The surface that this binder covers on 3-dehydroquinate dehydratase is a patchwork of helices and loops, where leucines and aromatic rings lie among asparagines and several arginines. The binder is a helical miniprotein of 65 residues.

Target sequence: MLLIINGPNLNRLGLREPGVYGLQTIEDLERQCETWGAELGEPVTCRQSNFEGQILEWVHEAQEQGFGGIVINPGALTHYSYALRDAIASQPLPVVEVHISNVDAREEFRHTSVTAAVCRGKISGLGFVGYRLAMEYLTELEG

Starting binder sequence: RIYDINNEEDQDEIFDEMIEILAENGFDIEEVLNDIEKFDILSDAVFESIYFQEFGPEYVLEELR

A model of the two together, with the target as the first chain:
Amino acid sequence: MLLIINGPNLNRLGLREPGVYGLQTIEDLERQCETWGAELGEPVTCRQSNFEGQILEWVHEAQEQGFGGIVINPGALTHYSYALRDAIASQPLPVVEVHISNVDAREEFRHTSVTAAVCRGKISGLGFVGYRLAMEYLTELEG
Amino acid sequence: RIYDINNEEDQDEIFDEMIEILAENGFDIEEVLNDIEKFDILSDAVFESIYFQEFGPEYVLEELR
């Protein structure tokens, strides 16, 4: 069982008026992750918060809630949150960090993730597929 | 004023102010919200404005250009 965590502002992704372009919302991502989880034989739970403290609690509680791994898109927290880094480091589940966009194509200070240093790895710039790749890795790691 | 990152209304206010400024400067808001690279620029600016207590629309305007 995998936990998918999406961080700040990802709830605002996509159109304010659904149906104008292909839907690329957080809800579409969550449904896609559920579909990929079913294909991999690995149930998923998807959570999103704009609040650092809520994300910290989810990371701390994941093992007790029966999860075997975490896929996290920390948003901007990736550059600043040593609290999230410490939360990831303090628990035993493998964590894979993902970013939908290519953070290496932005300004140089965006190339550094303080959270990735304590994750198993980081996938960046591959769109929603990055979540599937992280899920495949974590599923095989358990296997 | 002082914004609280743990207050949903404050986060929404900053996001809406950024959107308004982008619209006033000729950006297509639907395009920004539906292009992941442009969205990340906006999203980071919203988060950082509250996190550092510094409203900074000039950064997002420059990066989107």
């Amino acid at each position: 069982m995998l936990l998918i965590i999406n961080g700040p502002n990802l709830n605002r992704l996509g159109l304010r008026e659904p149906g104008v372009y292909g839907l690329q919302t957080i809800e579409d991502l969550e449904r896609q992750c559920e579909t990929w989880g079913a294909e991999l034989g690995e149930p998923v739970t998807c959570r999103q918060s704009n609040f650092e403290g809520q994300i910290l609690e989810w990371v701390h509680e994941a093992q007790e809630q029966g999860f075997g791994g975490i896929v996290i898109n920390p948003g901007a927290l990736t550059h600043y949150s040593y609290a999230l880094r410490d939360a990831i480091a303090s628990q035993p589940l493998p964590v894979v960090e993902v970013h939908i966009s290519n953070v290496d194509a932005r300004e140089e200070f965006r190339h550094t993730s303080v959270t990735a240093a304590v994750c198993r790895g980081k996938i960046s710039g591959l769109g929603f597929v990055g979540y599937r790749l992280a899920m495949e890795y974590l599923t095989e790691l358990e296997g | 004023r002082i914004y609280d990152i743990n207050n949903e209304e404050d986060q929404d206010e900053i996001f809406d102010e950024m959107i308004e400024i982008l619209a006033e400067n000729g950006f297509d808001i639907e395009e920004v919200l539906n292009d992941i690279e442009k969205f990340d620029i906006l999203s980071d600016a919203v988060f950082e404005s509250i996190y550092f207590q510094e409203f900074g629309p000039e950064y997002v305007l420059e990066e989107l250009r």

All structures and binding changes here are computed predictions rather than laboratory observations.

Helix 3 of the binder supplies most of the starting interface, running from I36, which rests on target I100 and S101, to Y51 and F52, which lie against target Y80. Helix 1 reaches target R12, R16 and N50, helix 2 follows the target's G14 loop, and helix 4 meets target R106, E107 and R110. Each candidate adds one or two swaps to the baseline, the best design so far, and is judged against it.

Assuming the binder acquires F52L and Y59L, the complex is predicted to be far less stable. In the baseline, binder F52 leans on target Y80, while Y59 on helix 4 hydrogen-bonds to target E107 and R110. Leucine offers neither a flat ring nor a hydroxyl, which may explain the loss, but the candidate cannot be placed reliably on the target. The baseline stays.

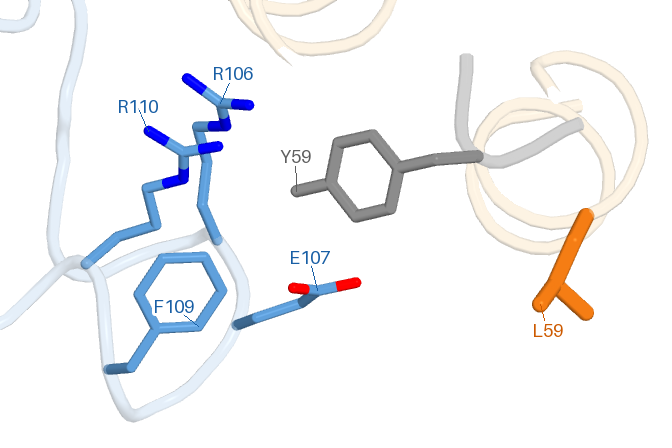
Y59L, laid onto the earlier design's pose near target R106, E107, F109 and R110, with the old side chain gray, the new one orange and target residues blue. Dashes in these pictures mark polar contacts in a single prediction; the text goes by what most predictions agree on, which may be fewer bonds.

If F15M and F52A are introduced, the computed verdict for binding is impairment. Binder F15 on helix 1 normally covers target R12, and F52 meets target Y80. A flexible methionine and a small alanine plausibly replace those rings poorly, though their own contacts are uncertain. Neither swap is kept.

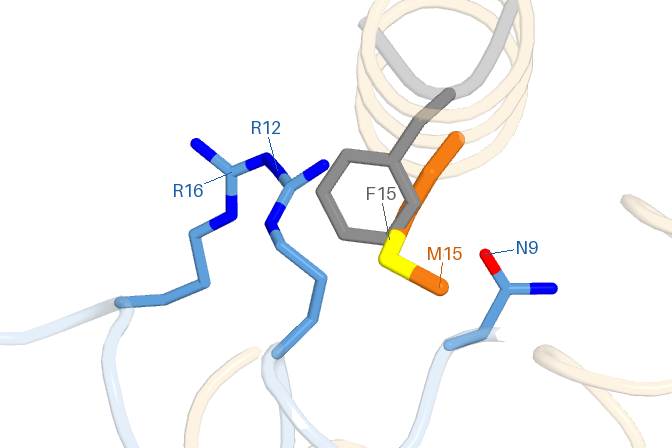
F15M beside target N9, R12 and R16.

On this prediction, E30A with F39L would make binding weaker. Binder E30 on helix 2 only grazes target V20 and Y21, whereas F39 on helix 3 nestles against target N9, R12 and L13. That makes the lost ring the likelier cause, but there is no dependable model of the new complex to check, and both swaps are dropped.

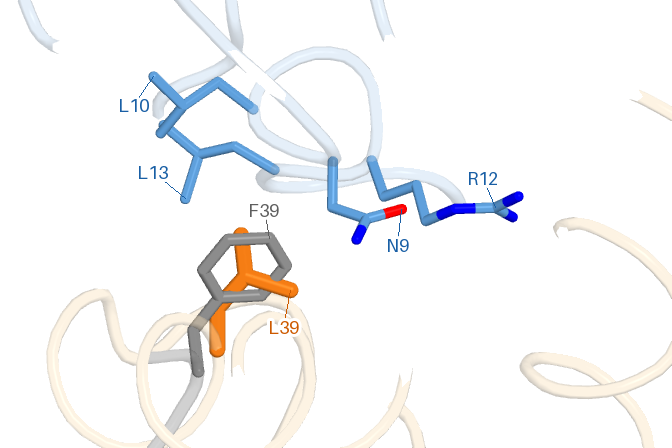
F39L among target N9, L10, R12 and L13.

If the binder is given Q11W, it will likely bind the target far better. The glutamine on helix 1 hydrogen-bonds to the backbone of target N50; tryptophan instead spreads across target P8, N9 and N50. Its broad ring probably buries enough surface to outweigh the lost bond. Binder E8 also gains contact with target N50 and F51, and binder F15 with target N9, while binder E63 loses its salt bridge to target R106. Q11W enters the baseline.

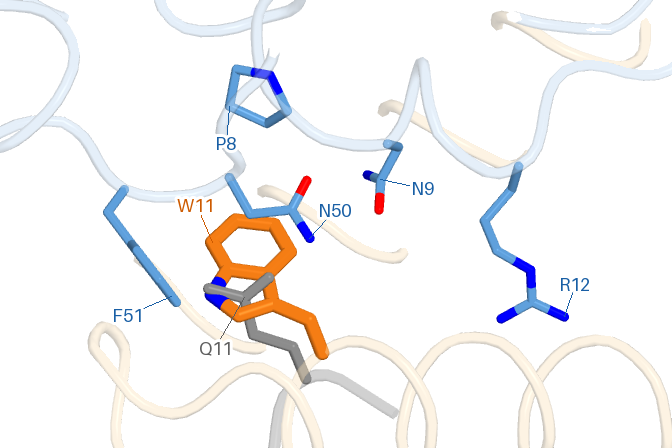
Q11W with target P8, N9, R12, N50 and F51.

There is reason to expect that F15A with F47M makes binding much weaker. Binder F15 now covers target N9 and R12, and F47 on helix 3 sits in a hydrophobic patch formed by target P8, A76, L77 and Y80. Removing both rings presumably loosens two helices at once, although no trustworthy arrangement emerges for the candidate. The baseline is unchanged.

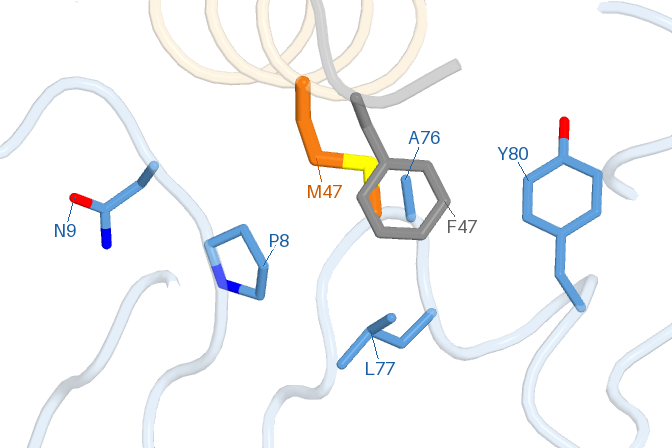
F47M with target P8, N9, A76, L77 and Y80.

Relative to the baseline, F15R with S43R makes the modelled interaction far weaker. The small binder S43 on helix 3 hydrogen-bonds to target N9 through both backbone and side chain, and binder F15 lies over target N9 and R12. Where the arginines would settle is unclear, but they could crowd this spot and repel target R12. The pair is discarded.

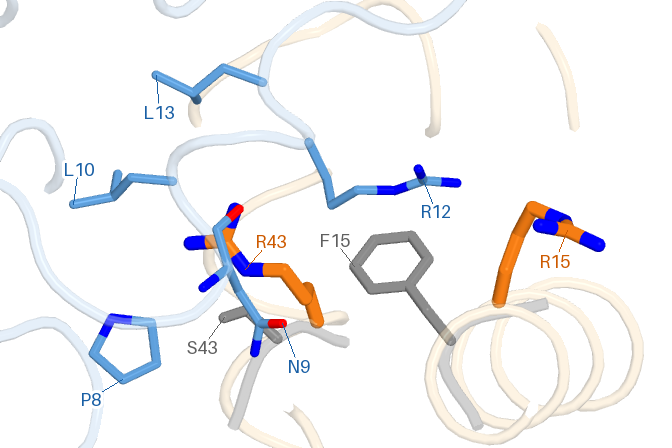
S43R and F15R near target P8, N9, L10, R12 and L13.

Assuming the binder acquires D44P, the complex is expected to be much less stable. Binder D44 forms salt bridges with target R106 and R110. Proline removes that charge and also tends to kink a helix, here the middle of helix 3. Either effect could be responsible, and the candidate's placement is too uncertain to separate them. The aspartate stays.

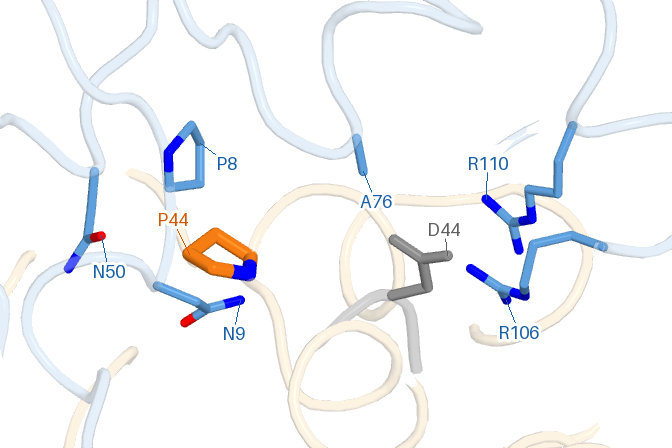
D44P, laid onto the earlier design's pose, with target P8, N9, N50, A76, R106 and R110.

If E48D is introduced, the predicted verdict is severe impairment. Aspartate at this helix 3 position keeps the hydrogen bond to target Y80 and the salt bridge to target R110, but no longer lies against the tyrosine. Contacts also shift farther off, with binder N34 losing hydrogen bonds to target G14 and R16. Glutamate's extra carbon seems to matter for packing and reach, so charge alone is apparently insufficient. The baseline keeps E48.

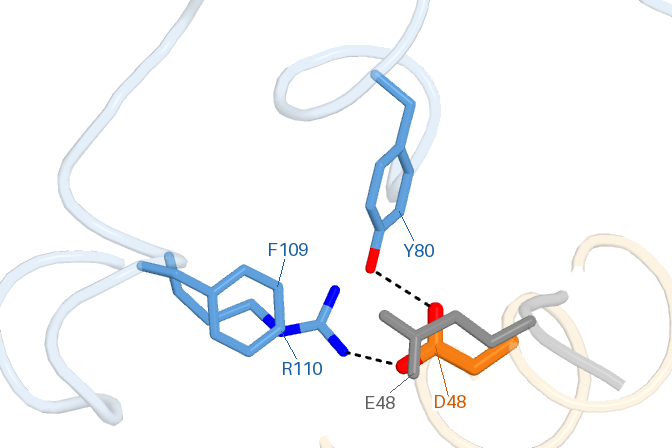
E48D beside target Y80, F109 and R110.

On this prediction, E8K with D35Q would leave binding about the same. Binder E8 on helix 1 hydrogen-bonds to target N11 and N50 and rests on target F51, whereas lysine merely brushes N11 and F51. In a binder loop, D35 skims target L15, and glutamine finds no lasting partner. These contacts look dispensable, unless the swaps offset each other. Neither is adopted.

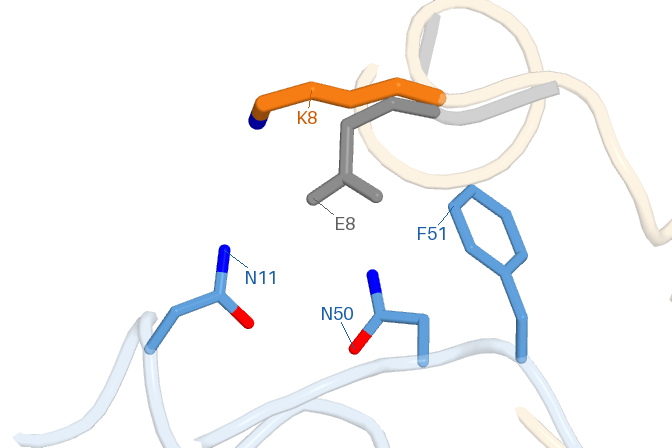
E8K beside target N11, N50 and F51.

If the binder is given E30K and Y51G, it will likely bind far worse. Binder Y51 rests against target Y80, and glycine both removes the ring and makes helix 3 more flexible. Binder E30 lies at the fringe of target R16, where lysine might be repelled. Both explanations are tentative, since the model finds no convincing way to seat this candidate. The baseline holds.

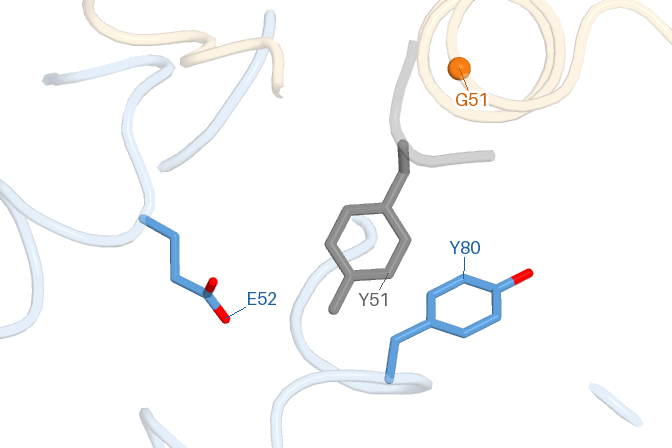
Y51G, laid onto the earlier design's pose, with target E52 and Y80.

There is reason to expect that N6V with N7M makes binding much weaker. Both positions belong to a binder loop and make only glancing contact with target F51, before and after the swaps. The contacts do not explain this result, and the pair is not kept.

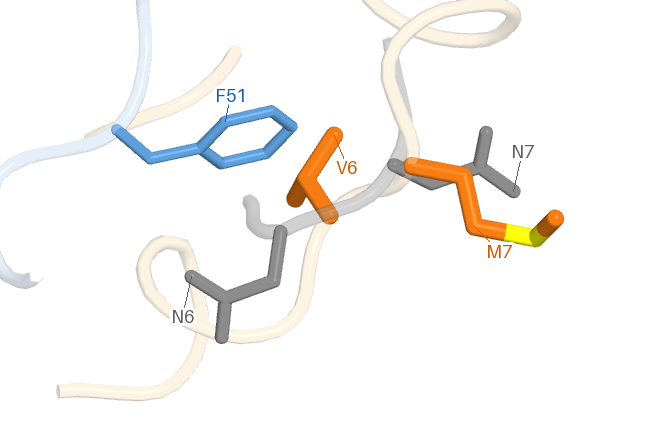
N6V and N7M near target F51.

Relative to the baseline, N7S with N34T makes the predicted interaction stronger. Binder position 7 stays at the margin of target F51. On helix 2, threonine retains the asparagine's hydrogen bonds to target R16 and its contact with target L23, gives up a bond to the backbone of target G14, and adds packing against R16. Its methyl group may improve the fit, though the gain cannot be assigned to either swap. Both join Q11W in the baseline.

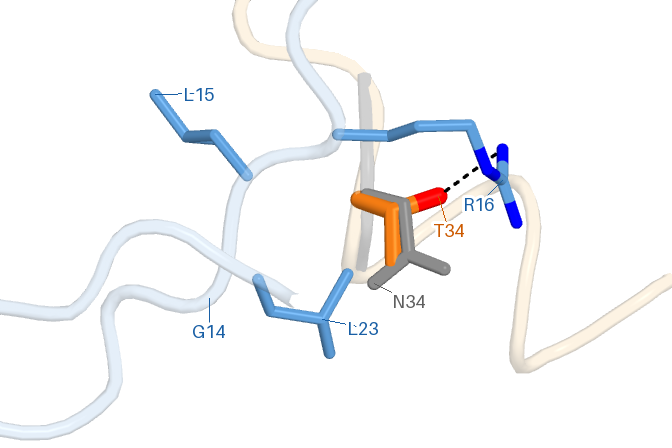
N34T with target G14, L15, R16 and L23.

Assuming the binder acquires D16E and F39L, the modelled complex is far less stable. Binder D16 on helix 1 now forms a salt bridge with target R12, which the longer glutamate hardly contacts. Leucine at binder position 39 still meets target L13 but also lets go of R12. A weaker hold on this arginine, through both charge and packing, is a plausible cause. Both swaps are set aside.

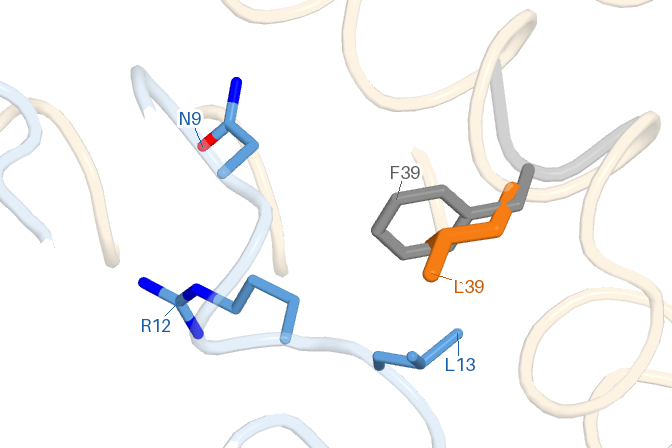
F39L beside target N9, R12 and L13.

If E8V and E48W are introduced, the computed verdict is a large impairment. Valine at binder position 8 still meets target F51. Tryptophan at position 48 lies against target Y80 but loses glutamate's hydrogen bond to it and the salt bridge to target R110. Binder D44 also loses its bridge to target R106, and binder Y51 parts from target Y80, suggesting damage across this network. Neither swap is carried forward.

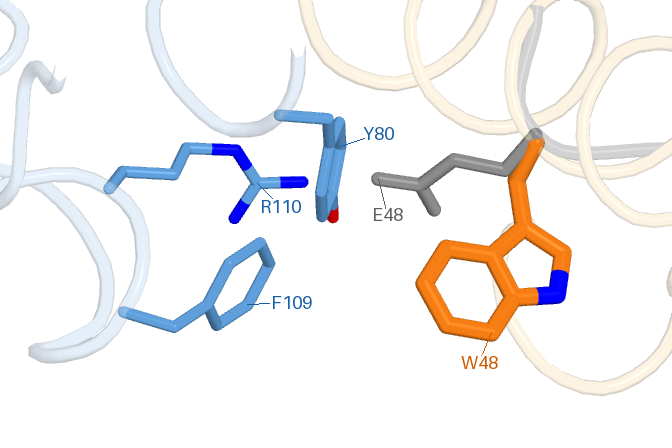
E48W beside target Y80, F109 and R110.

On this prediction, E30A with D40P would make binding little different. Binder position 30 trades a salt bridge with target R16 for contact with target L15. Position 40 trades a hydrogen bond to target S101 for packing against I100 and S101. The gains and losses may balance, and proline is generally easier to accommodate near the start of a helix, as here in helix 3. The baseline remains as it is.

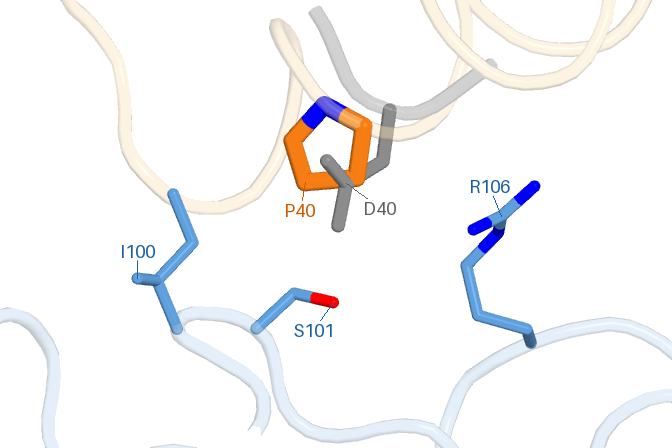
D40P with target I100, S101 and R106.

If the binder is given F15V and I36P, it will likely bind the target worse. Valine at binder position 15 keeps target R12 but no longer reaches target N9. Proline at position 36 keeps target I100 and S101 but loses target L15. Both smaller side chains cover less surface, which new contacts from binder E37 to target S101 and N102 apparently fail to offset. The candidate is dropped.

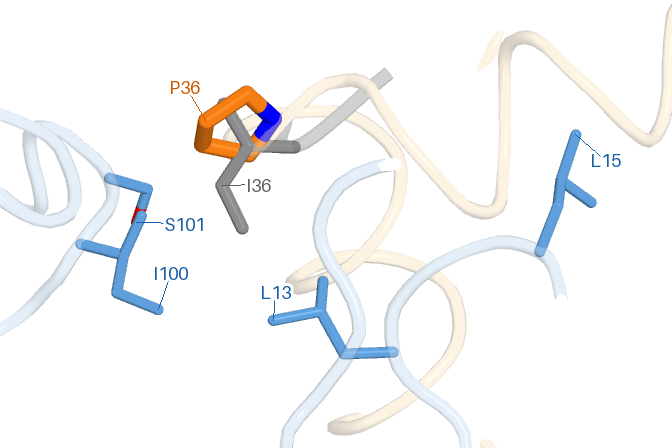
I36P among target L13, L15, I100 and S101.

There is reason to expect that E8F with I36V makes binding weaker. Phenylalanine at binder position 8 meets target F51, as glutamate already does. Valine at position 36 retains target I100 while falling short of target L15 and S101. The contacts point to an underfilled site there, although E8F may contribute too. Neither swap is retained.

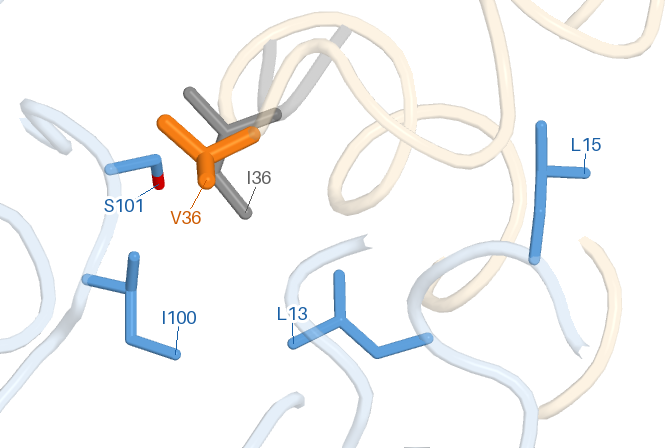
I36V among target L13, L15, I100 and S101.

Relative to the baseline, E30D with I36F makes the computed interaction stronger. Phenylalanine at binder position 36 leaves target L15 but keeps I100 and S101 and extends to target L13, Q24, G127 and F128. Binder D30 settles against target L15, giving up glutamate's salt bridge to target R16. Fuller occupation of a largely hydrophobic site by the ring is the likeliest reason, though neither swap is tested alone. Both enter the baseline.

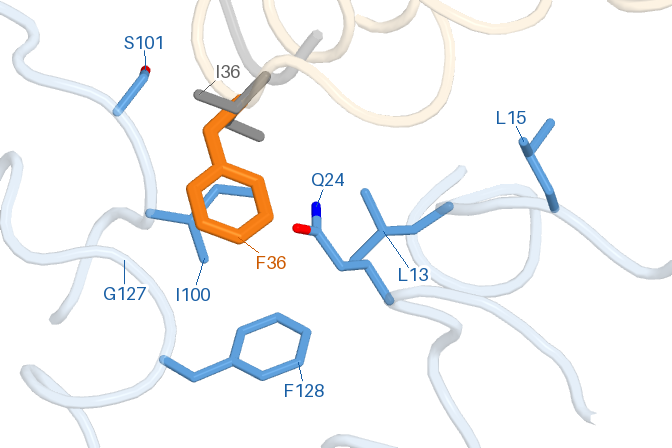
I36F with target L13, L15, Q24, I100, S101, G127 and F128.

Assuming the binder acquires D44F and F47Y, the complex is predicted to be far less stable. Phenylalanine at binder position 44 touches target G75, A76, H79, V103 and R110, but forfeits the salt bridges to target R106 and R110. Tyrosine at position 47 keeps the same neighbours while bringing a hydroxyl into a hydrophobic patch. Lost charge pairing, a poorly accommodated hydroxyl or both could outweigh the wider contact. The baseline stands.

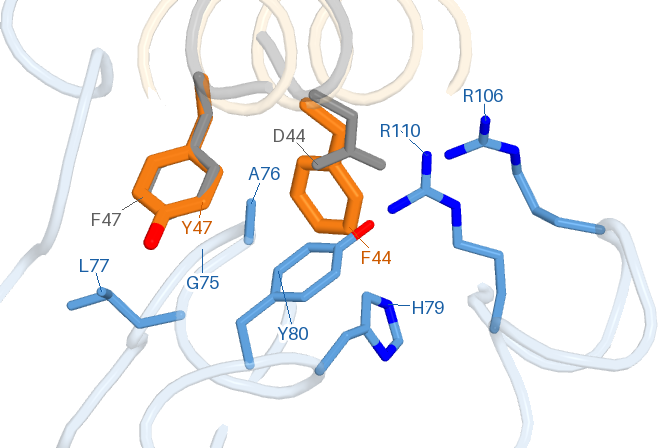
F47Y and D44F with target G75, A76, L77, H79, Y80, R106 and R110.

The best design overall carries N7S, Q11W, E30D, N34T and I36F. It is predicted to bind far better than the starting design, and its interface is modelled with confidence.

Final binder sequence: RIYDINSEEDWDEIFDEMIEILAENGFDIDEVLTDFEKFDILSDAVFESIYFQEFGPEYVLEELR

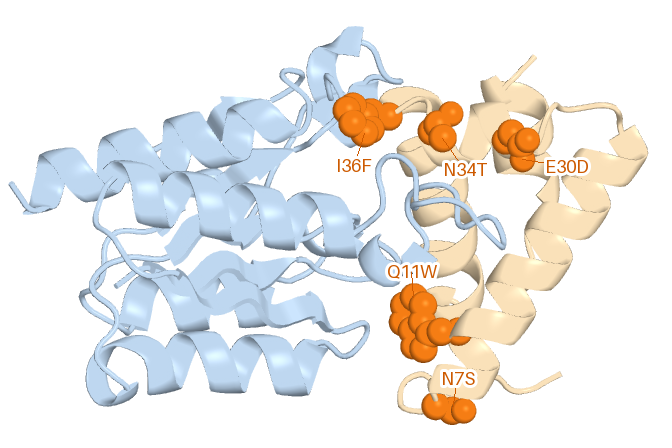
The whole final complex, with the target pale blue, the binder pale orange and side chains that differ from the start shown as orange spheres.

Against this target, the predictions favor broad aromatic side chains on binder helices 1 and 3. The clearest case is tryptophan at position 11, lying over target P8, N9 and N50. Paired swaps give less direct support to F36 between target L13, I100 and F128, to F15 and F39 around target N9 and R12, and to F47, Y51 and F52 beside target Y80.

They also favor acids that reach the target's arginines: binder D44 for target R106 and R110, binder E48, at its full length, for target R110 and Y80, and possibly binder D16 for target R12. Small polar side chains appear to suit binder position 43, against target N9, and position 34, along the target's L15 loop. Binder positions 8, 30, 35 and 40 seem more tolerant.

The predictions argue against shrinking the interface rings or the side chain at position 36, bringing arginines close to target R12, and placing proline in the middle of helix 3. Hydrophobic swaps at binder positions 6 and 7 together also fare poorly, for no visible reason. Candidates that exchange the acid at position 44 or 48 for a ring are predicted to bind far worse, even where that ring touches more of the target.